Substitutions in a nanobody against a DprA winged helix domain-containing protein

Target sequence: MTPRKTDLAVTALQSHRSPLTLLQRRALILADGQRDLATLAQLLGGDAATLVQTLCAMGYLQLGEAGAGAGGIVDSPQFNASQN

Starting nanobody: QVQLQESGGGLVQPGGSLRLSCSASGSTFTFFLWGWYRQALGKQRELVANIYESGNADYIDSVKGRFTISRDNAKNMVYLQMNSLKPEDTAVYFCNALRLIDRRTGRVEDYWGQGTQVTVSS

In silico complex, binder last:
């Protein structure tokens, strides 16, 4: 199972002023369906399981592999405008 | 292949300052997200600061007002200015960078430095 951000999370990431914490933002960016929970824990520190559970409860992450869902291309002015 | 290397660590007295630098070699692209992590002996690694390509930065509460992350896209570098250092800031500091691999899927690739020791001791 590899966590993947939902469309709700993509929208939340578009605003840098949303109530997401620094760690929540990093987790959602990394949750692209390519990393299992153990890998995310290594990249985020030891609190990843709790963080993922919280983000799932908020509707920002899903754990299932439901096929090639929208992978989280973030085209927001904030996120996309910071890319070259 | 991309390699990140930190510098600027060392031993400093409480209240002192250090500036960490991290450079990326082997890359012709800019990273959309840089970060600094730290790991104290016997503890888990923790995220300290993020800086986006826009220059927007986020910090954990315990370093807000004391640490400043900055980046130089032209030099492919990130910095961490650490002021008013405390013994609890003692840790190995790692820089980290995320590259957007595939805009369609949002896939990112992560890169890590080997770390630099910061010791704050009275």
């Amino acid at each position: 199972m590899t966590p993947r951000k939902t469309d709700l999370a993509v929208t939340a990431l578009q605003s840098h002023r949303s109530p997401l914490t620094l760690l929540q933002r990093r987790a959602l960016i990394l949750a692209d369906g390519q990393r299992d929970l153990a890998t995310l824990a290594q990249l985020l520190g030891g609190d990843a399981a709790t963080l993922v559970q919280t983000l799932c409860a908020m509707g920002y992450l899903q754990l299932g592999e439901a096929g090639a869902g929208a992978g989280g291309i973030v085209d927001s002015p904030q996120f996309n405008a910071s890319q070259n | 292949q991309v390699q990140l290397q930190e510098s600027g660590g060392g031993l400093v007295q409480p209240g002192g300052s250090l500036r960490l630098s991290c450079s990326a070699s082997g890359s012709t692209f800019t990273f959309f997200l840089w970060g600094w992590y730290r790991q104290a002996l016997g503890k888990q690694r923790e995220l300290v600061a993020n800086i986006y390509e826009s220059g927007n930065a986020d910090y954990i509460d315990s370093v807000k007002g004391r640490f400043t992350i900055s980046r130089d896209n032209a030099k492919n570098m990130v910095y961490l200015q650490m002021n008013s250092l405390k013994p609890e800031d003692t840790a190995v500091y790692f820089c980290n960078a995320l590259r957007l691999i595939d805009r369609r899927t949002g896939r990112v690739e992560d890169y890590w430095g080997q770390g630099t020791q910061v010791t704050v001791s009275s």

The target was a DprA winged helix domain-containing protein from Xanthomonas hortorum pv. pelargonii. Residues were numbered sequentially along each chain. The site centred on a helical surface where target R26 lay among the hydrophobic residues L22, L23, I29, L30 and L43. In the starting model, nanobody Y37, N50 and N96 hydrogen-bonded to target R26, while binder L33 and L47 packed against it. CDR2 reached target H16 at one edge, and CDR3 met target R35 and D75.

All structures and binding effects described here were predicted by computation, and none was measured. Each mutant was built on the best design so far, the incumbent, and compared with it.

E53D, in CDR2, left predicted affinity about level. The glutamate had only grazed target S82 and N84, and the shorter aspartate found no lasting partner. A backbone hydrogen bond appeared elsewhere, between binder G106 and target K5. Exchanging one loosely engaged acid for another apparently mattered little, and the starting design remained the incumbent.

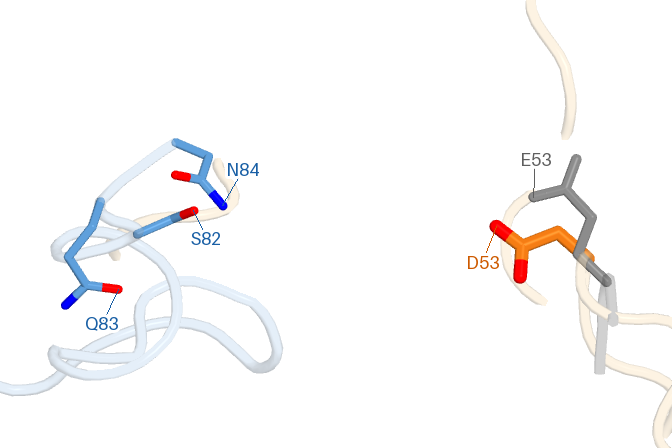
E53D is shown with the old side chain in gray, the new one in orange, and target S82, Q83 and N84 in blue. In every panel, a dashed line is a polar contact in that particular model; only those that persist from model to model count as bonds in the text.

With D110A, in CDR3, predicted affinity rose. The aspartate had formed a salt bridge with target R35 and rested against L43, and alanine kept only the L43 contact. The nanobody shifted, so that its D58 paired with target R25, its I60 met L22, and its G106 backbone hydrogen-bonded to R35. In exchange, binder F32 left target I29, and binder Y37 and Q44 lost hydrogen bonds to the target backbone. The salt bridge may have been holding the nanobody in a less favorable position overall. D110A became the incumbent.

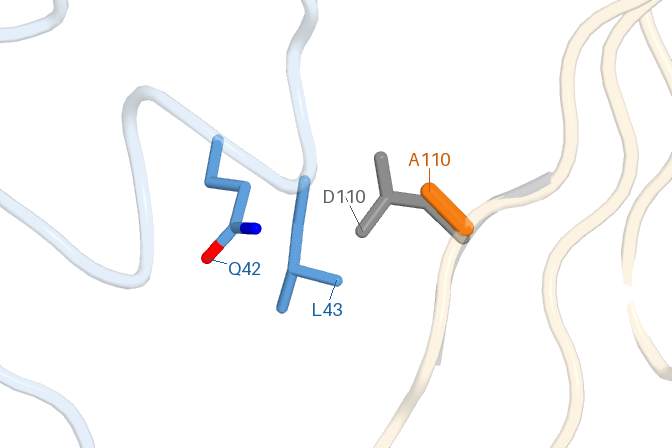
D110A is shown beside target Q42 and L43, with the old binder superimposed on the new pose.

Predicted affinity fell with E53S+A110D. Binder S53 hydrogen-bonded to the backbone of target Q78, and the restored D110 recovered its salt bridge with R35. The pose shifted, bringing back the earlier contacts of binder F32, Y37 and Q44, while G106 let go of target R35 and V108 left target L43. This partial reversal of the previous step suggested that the aspartate was responsible, although the serine had changed alongside it. Neither substitution was kept.

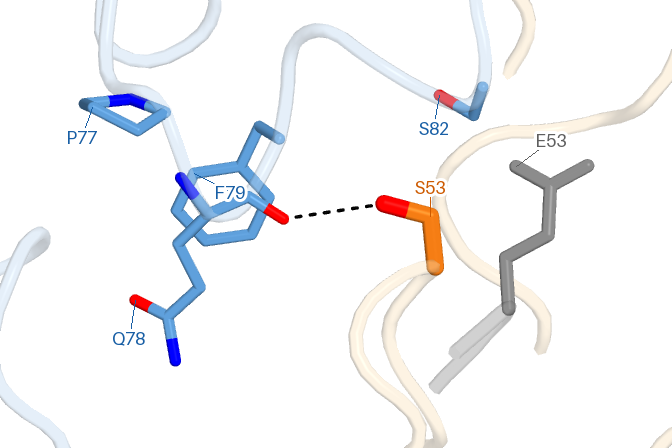
E53S is shown with target P77, Q78, F79 and S82.

Y52I+A110F brought a steep fall in predicted affinity. In the incumbent, Y52 of CDR2 had lain against target I29, and A110 against target L43. The mutant could not be placed reliably, so there were no new contacts to read. Phenylalanine may have been too large for the space beside L43, or isoleucine a poor replacement for the flat tyrosine ring. The pair was discarded without those possibilities being separated.

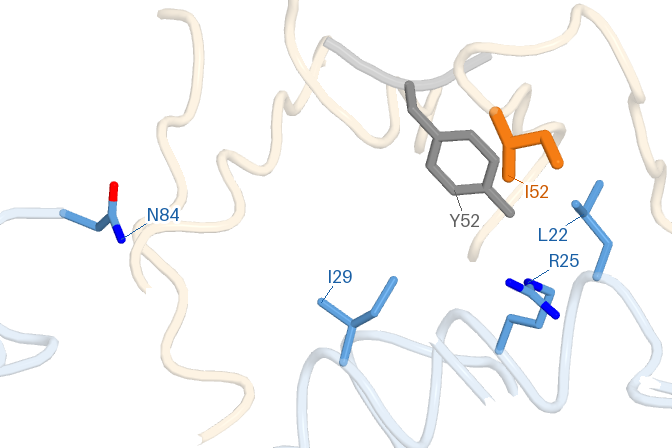
Y52I is shown with target L22, R25, I29 and N84.

For Y52M+G106R, predicted affinity fell. In CDR3, R106 preserved the backbone hydrogen bond to target R35 and added a salt bridge with D32. The flexible M52, however, held no consistent contact where tyrosine had covered target I29. Losing the ring may have outweighed the new charge pair, though a cost from the arginine could not be excluded. D110A remained the incumbent.

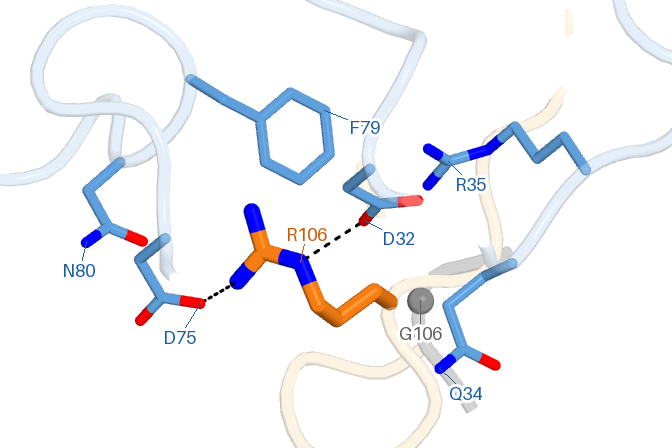
G106R is shown with target residues including D32, Q34, R35 and D75.

D58G, in CDR2, made predicted affinity fall sharply. The aspartate had packed against target L22 and formed a salt bridge with R25, and with glycine there was no dependable binding pose. Glycine has no side chain to supply either interaction and also loosens the backbone, so the substitution probably removed an anchor at this edge of the site. It was dropped.

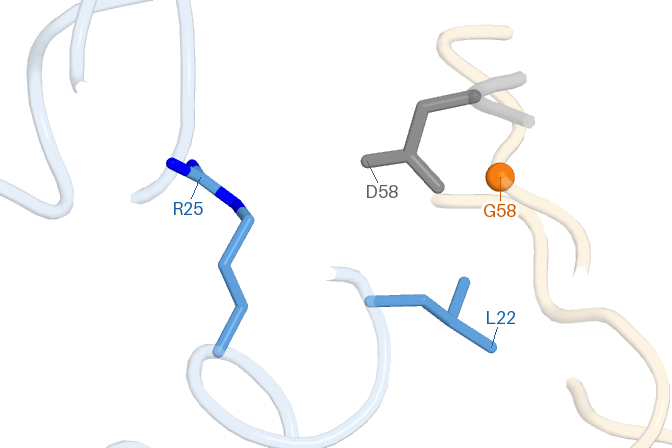
D58G is shown with target L22 and R25.

With G106S, predicted affinity rose. Glycine had held target R35 through its backbone alone. Serine kept that bond and added side-chain hydrogen bonds to target D32 and R35, although binder I60 lost its contact with L22. A small hydroxyl group can both donate and accept hydrogen bonds, which plausibly suited this pairing of acidic and basic neighbours. The incumbent became G106S+D110A.

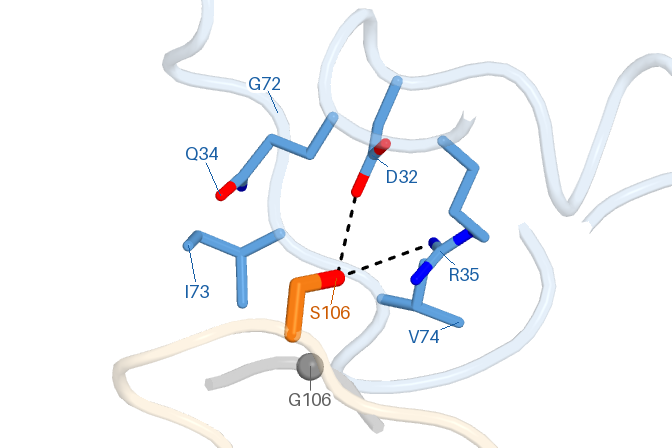
G106S is shown with target D32, Q34, R35 and the stretch from G72 to V74.

R103L+S106I, both in CDR3, gave a large fall in predicted affinity. R103 had no stable partner in the incumbent, and leucine only brushed target Q14. Isoleucine gave up the serine's hydrogen bonds to target D32 and R35, instead packing against V10 and L13 and bonding through its backbone to K5. The nanobody had taken a different pose, perhaps because the more hydrophobic loop no longer suited its polar surroundings. Neither substitution could be blamed alone, and both were set aside.

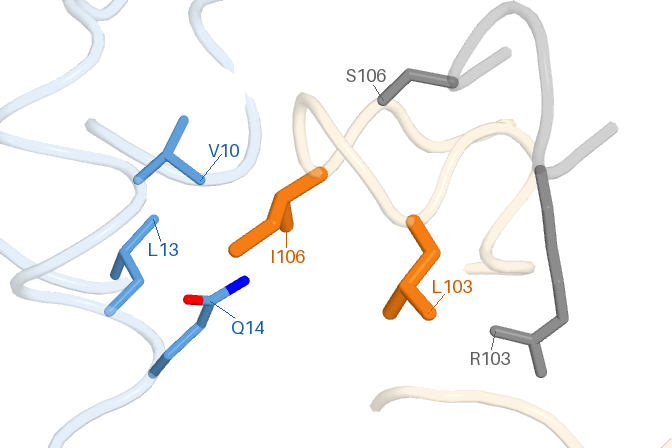
R103L+S106I is shown with target V10, L13 and Q14, with the old binder superimposed on the new pose.

With G35S, in CDR1, predicted affinity fell far below the incumbent's. The glycine had made only marginal contact with target R26, yet the mutant had no reliable pose. One likely explanation was that the absence of a side chain left room for the arginine and the binder residues around it, making even serine too large. Glycine stayed.

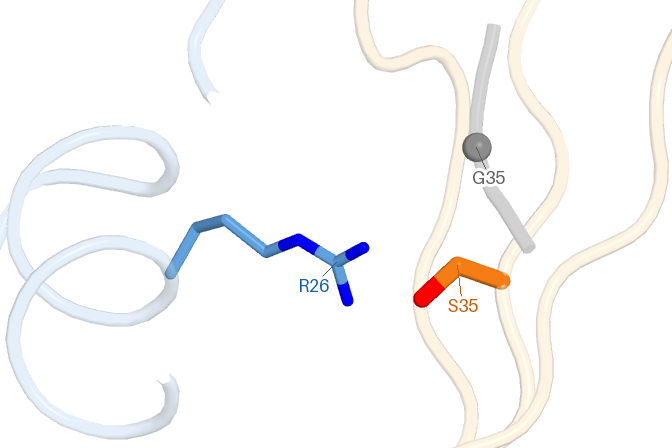
G35S is shown next to target R26.

E53S+S106G produced a rise in predicted affinity. The return to glycine removed the side-chain hydrogen bonds to target D32 and R35 but left the backbone bond to R35. Where E53 had lacked a regular partner, S53 hydrogen-bonded to target N80 through both backbone and side chain. Binder Y52 and S54 also settled against N80, and F32 met target D75.

This mutant, E53S+D110A relative to the start, became the incumbent. It differed from the earlier D110A incumbent only at position 53, so the gain over that design belonged to E53S. The short, neutral serine probably let CDR2 fit more closely around target N80.

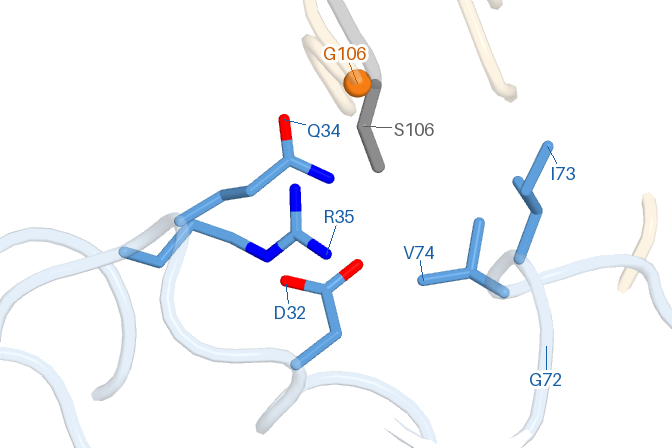
S106G is shown with target D32, Q34, R35 and the stretch from G72 to V74.

For F32I+L98I, predicted affinity fell steeply. In CDR1, F32 had rested on target V74 and D75, whereas I32 met F79. In CDR3, I98 retained the leucine's contact with target L30 and also touched R26. The pose shifted, binder Y37 and R45 lost hydrogen bonds to the target backbone, and Y52 left target N80. Isoleucine branches close to the backbone, and that shape may have fitted poorly at either position despite being hydrophobic. The incumbent stood.

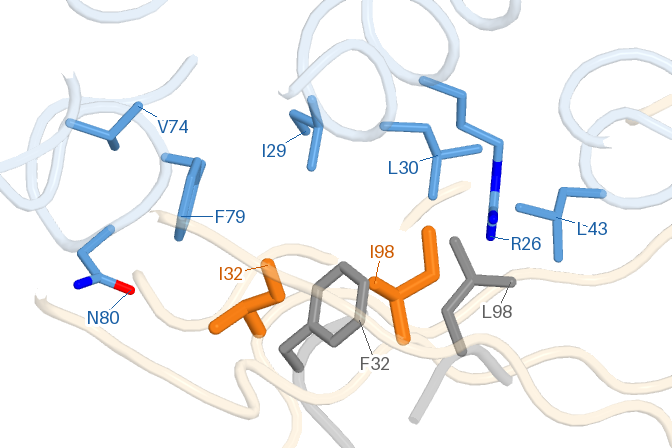
F32I+L98I is shown with target residues including R26, L30, V74 and F79.

A57I+D58G, in CDR2, led to a sharp fall in predicted affinity. A57 had lightly touched target H16 and Q83, and isoleucine made no persistent contact. D58 had hydrogen-bonded to target H16, paired with R25 and packed against L22, but glycine merely skimmed L22. Binder F32 and N50 also lost packing. Since D58G alone had been very costly in an earlier background, it could account for this result, leaving the effect of A57I unknown. Neither was carried forward.

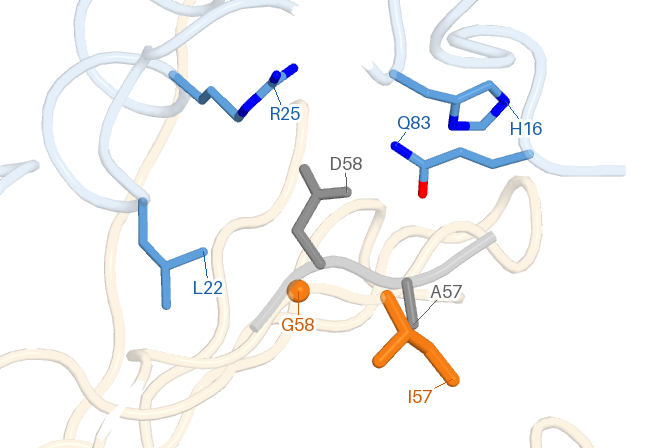
A57I+D58G is shown with target H16, L22, R25 and Q83.

With F32G, predicted affinity fell. Removing the ring ended the packing against target V74 and D75, leaving only a faint contact with Q78. In the shifted pose, binder Y52 and S53 moved from target N80 to Q78, L33 met target F79, and R45 lost its bond to the backbone of target G45. The phenylalanine seemed to help hold this stretch of the target in register with CDR2, and it was retained.

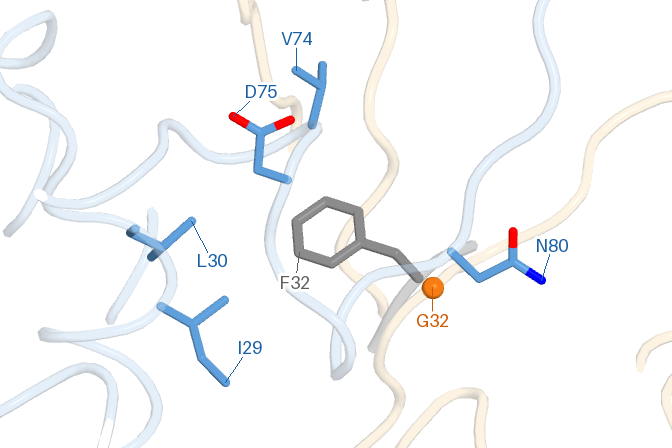
F32G is shown with target I29, L30, V74, D75 and N80.

E109K, in CDR3, caused predicted affinity to fall. Glutamate and lysine alike only grazed target L43, so the local contacts did not explain the result. Farther away, binder F32 left target V74, Y52 left N80, and R45 lost its bond to the G45 backbone. The charge reversal may have acted indirectly, and it was not kept.

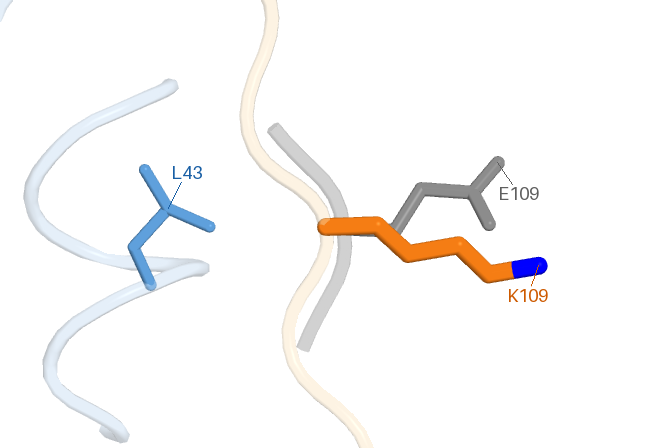
E109K is shown beside target L43.

After N50S, in CDR2, predicted affinity fell a long way. The asparagine had rested against target L22 and hydrogen-bonded to R26 at the centre of the site. With serine, the nanobody's placement was too uncertain for any contacts to be assigned. Serine is also polar, but it is shorter and lacks the amide, so it may have been unable to reach the arginine or fill the space beside the leucine. The incumbent kept its asparagine.

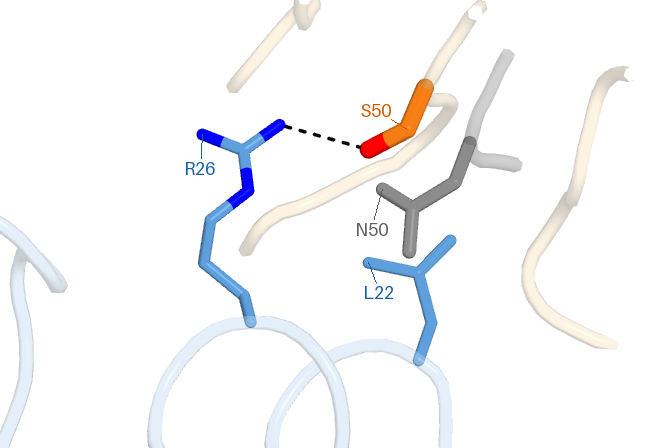
N50S is shown with target L22 and R26.

With R107V, in CDR3, predicted affinity fell. Both side chains had only a glancing contact with target R35, which offered no direct explanation. The losses lay elsewhere: binder F32 parted from target D75, and Y52 packing and an S53 hydrogen bond disappeared at target N80. The incumbent was unchanged.

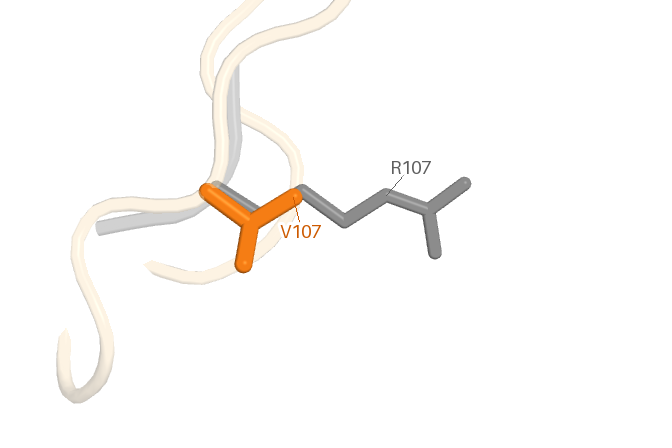
R107V is shown with no target residue near enough to be drawn.

The best design overall was E53S+D110A. Its predicted affinity was far above that of the starting nanobody, and its interface was modelled with moderate confidence.

Final nanobody: QVQLQESGGGLVQPGGSLRLSCSASGSTFTFFLWGWYRQALGKQRELVANIYSSGNADYIDSVKGRFTISRDNAKNMVYLQMNSLKPEDTAVYFCNALRLIDRRTGRVEAYWGQGTQVTVSS

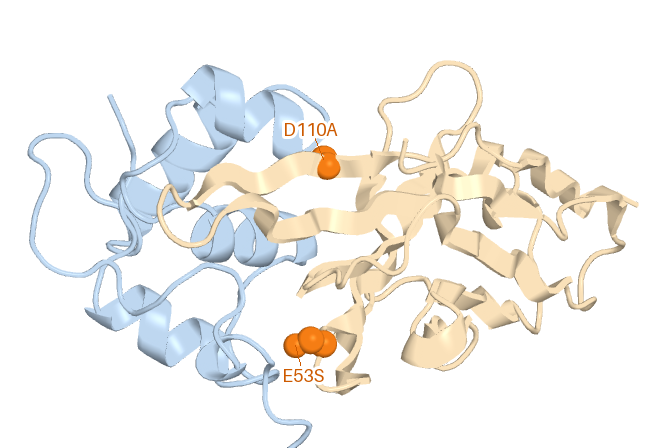
The whole final complex is shown with the target in pale blue, the binder in pale orange, and the side chains that differ from the start as orange spheres.

Taken together, the predictions favored a binder that surrounded target R26 with hydrogen-bonding groups and covered the nearby leucines with hydrophobic ones. In the final model, binder Y37, N50, N96 and the W34 backbone held the arginine, with G35 apparently leaving it room. Binder L47 covered target L22 and L23, while L98, V108 and A110 covered the patch formed by target L30 and L43.

Around that core, the predictions favored an acidic side chain at binder position 58, facing target R25 and H16, and a small hydroxyl at 53, facing N80. Alanine was preferred to aspartate at 110, even at the cost of a salt bridge. An aromatic ring was favored at 32 and probably at 52, although Y52 was only changed in pairs. Glycine served at 106, and serine helped there with E53 but was never combined with S53.

The changes to avoid, on these predictions, were trimming binder F32, N50 or D58, enlarging G35, and making the peripheral substitutions R107V or E109K. Pairs that introduced large hydrophobic side chains into CDR3 also fared poorly. A new local contact appeared to be worth having only when the rest of the interface stayed well seated.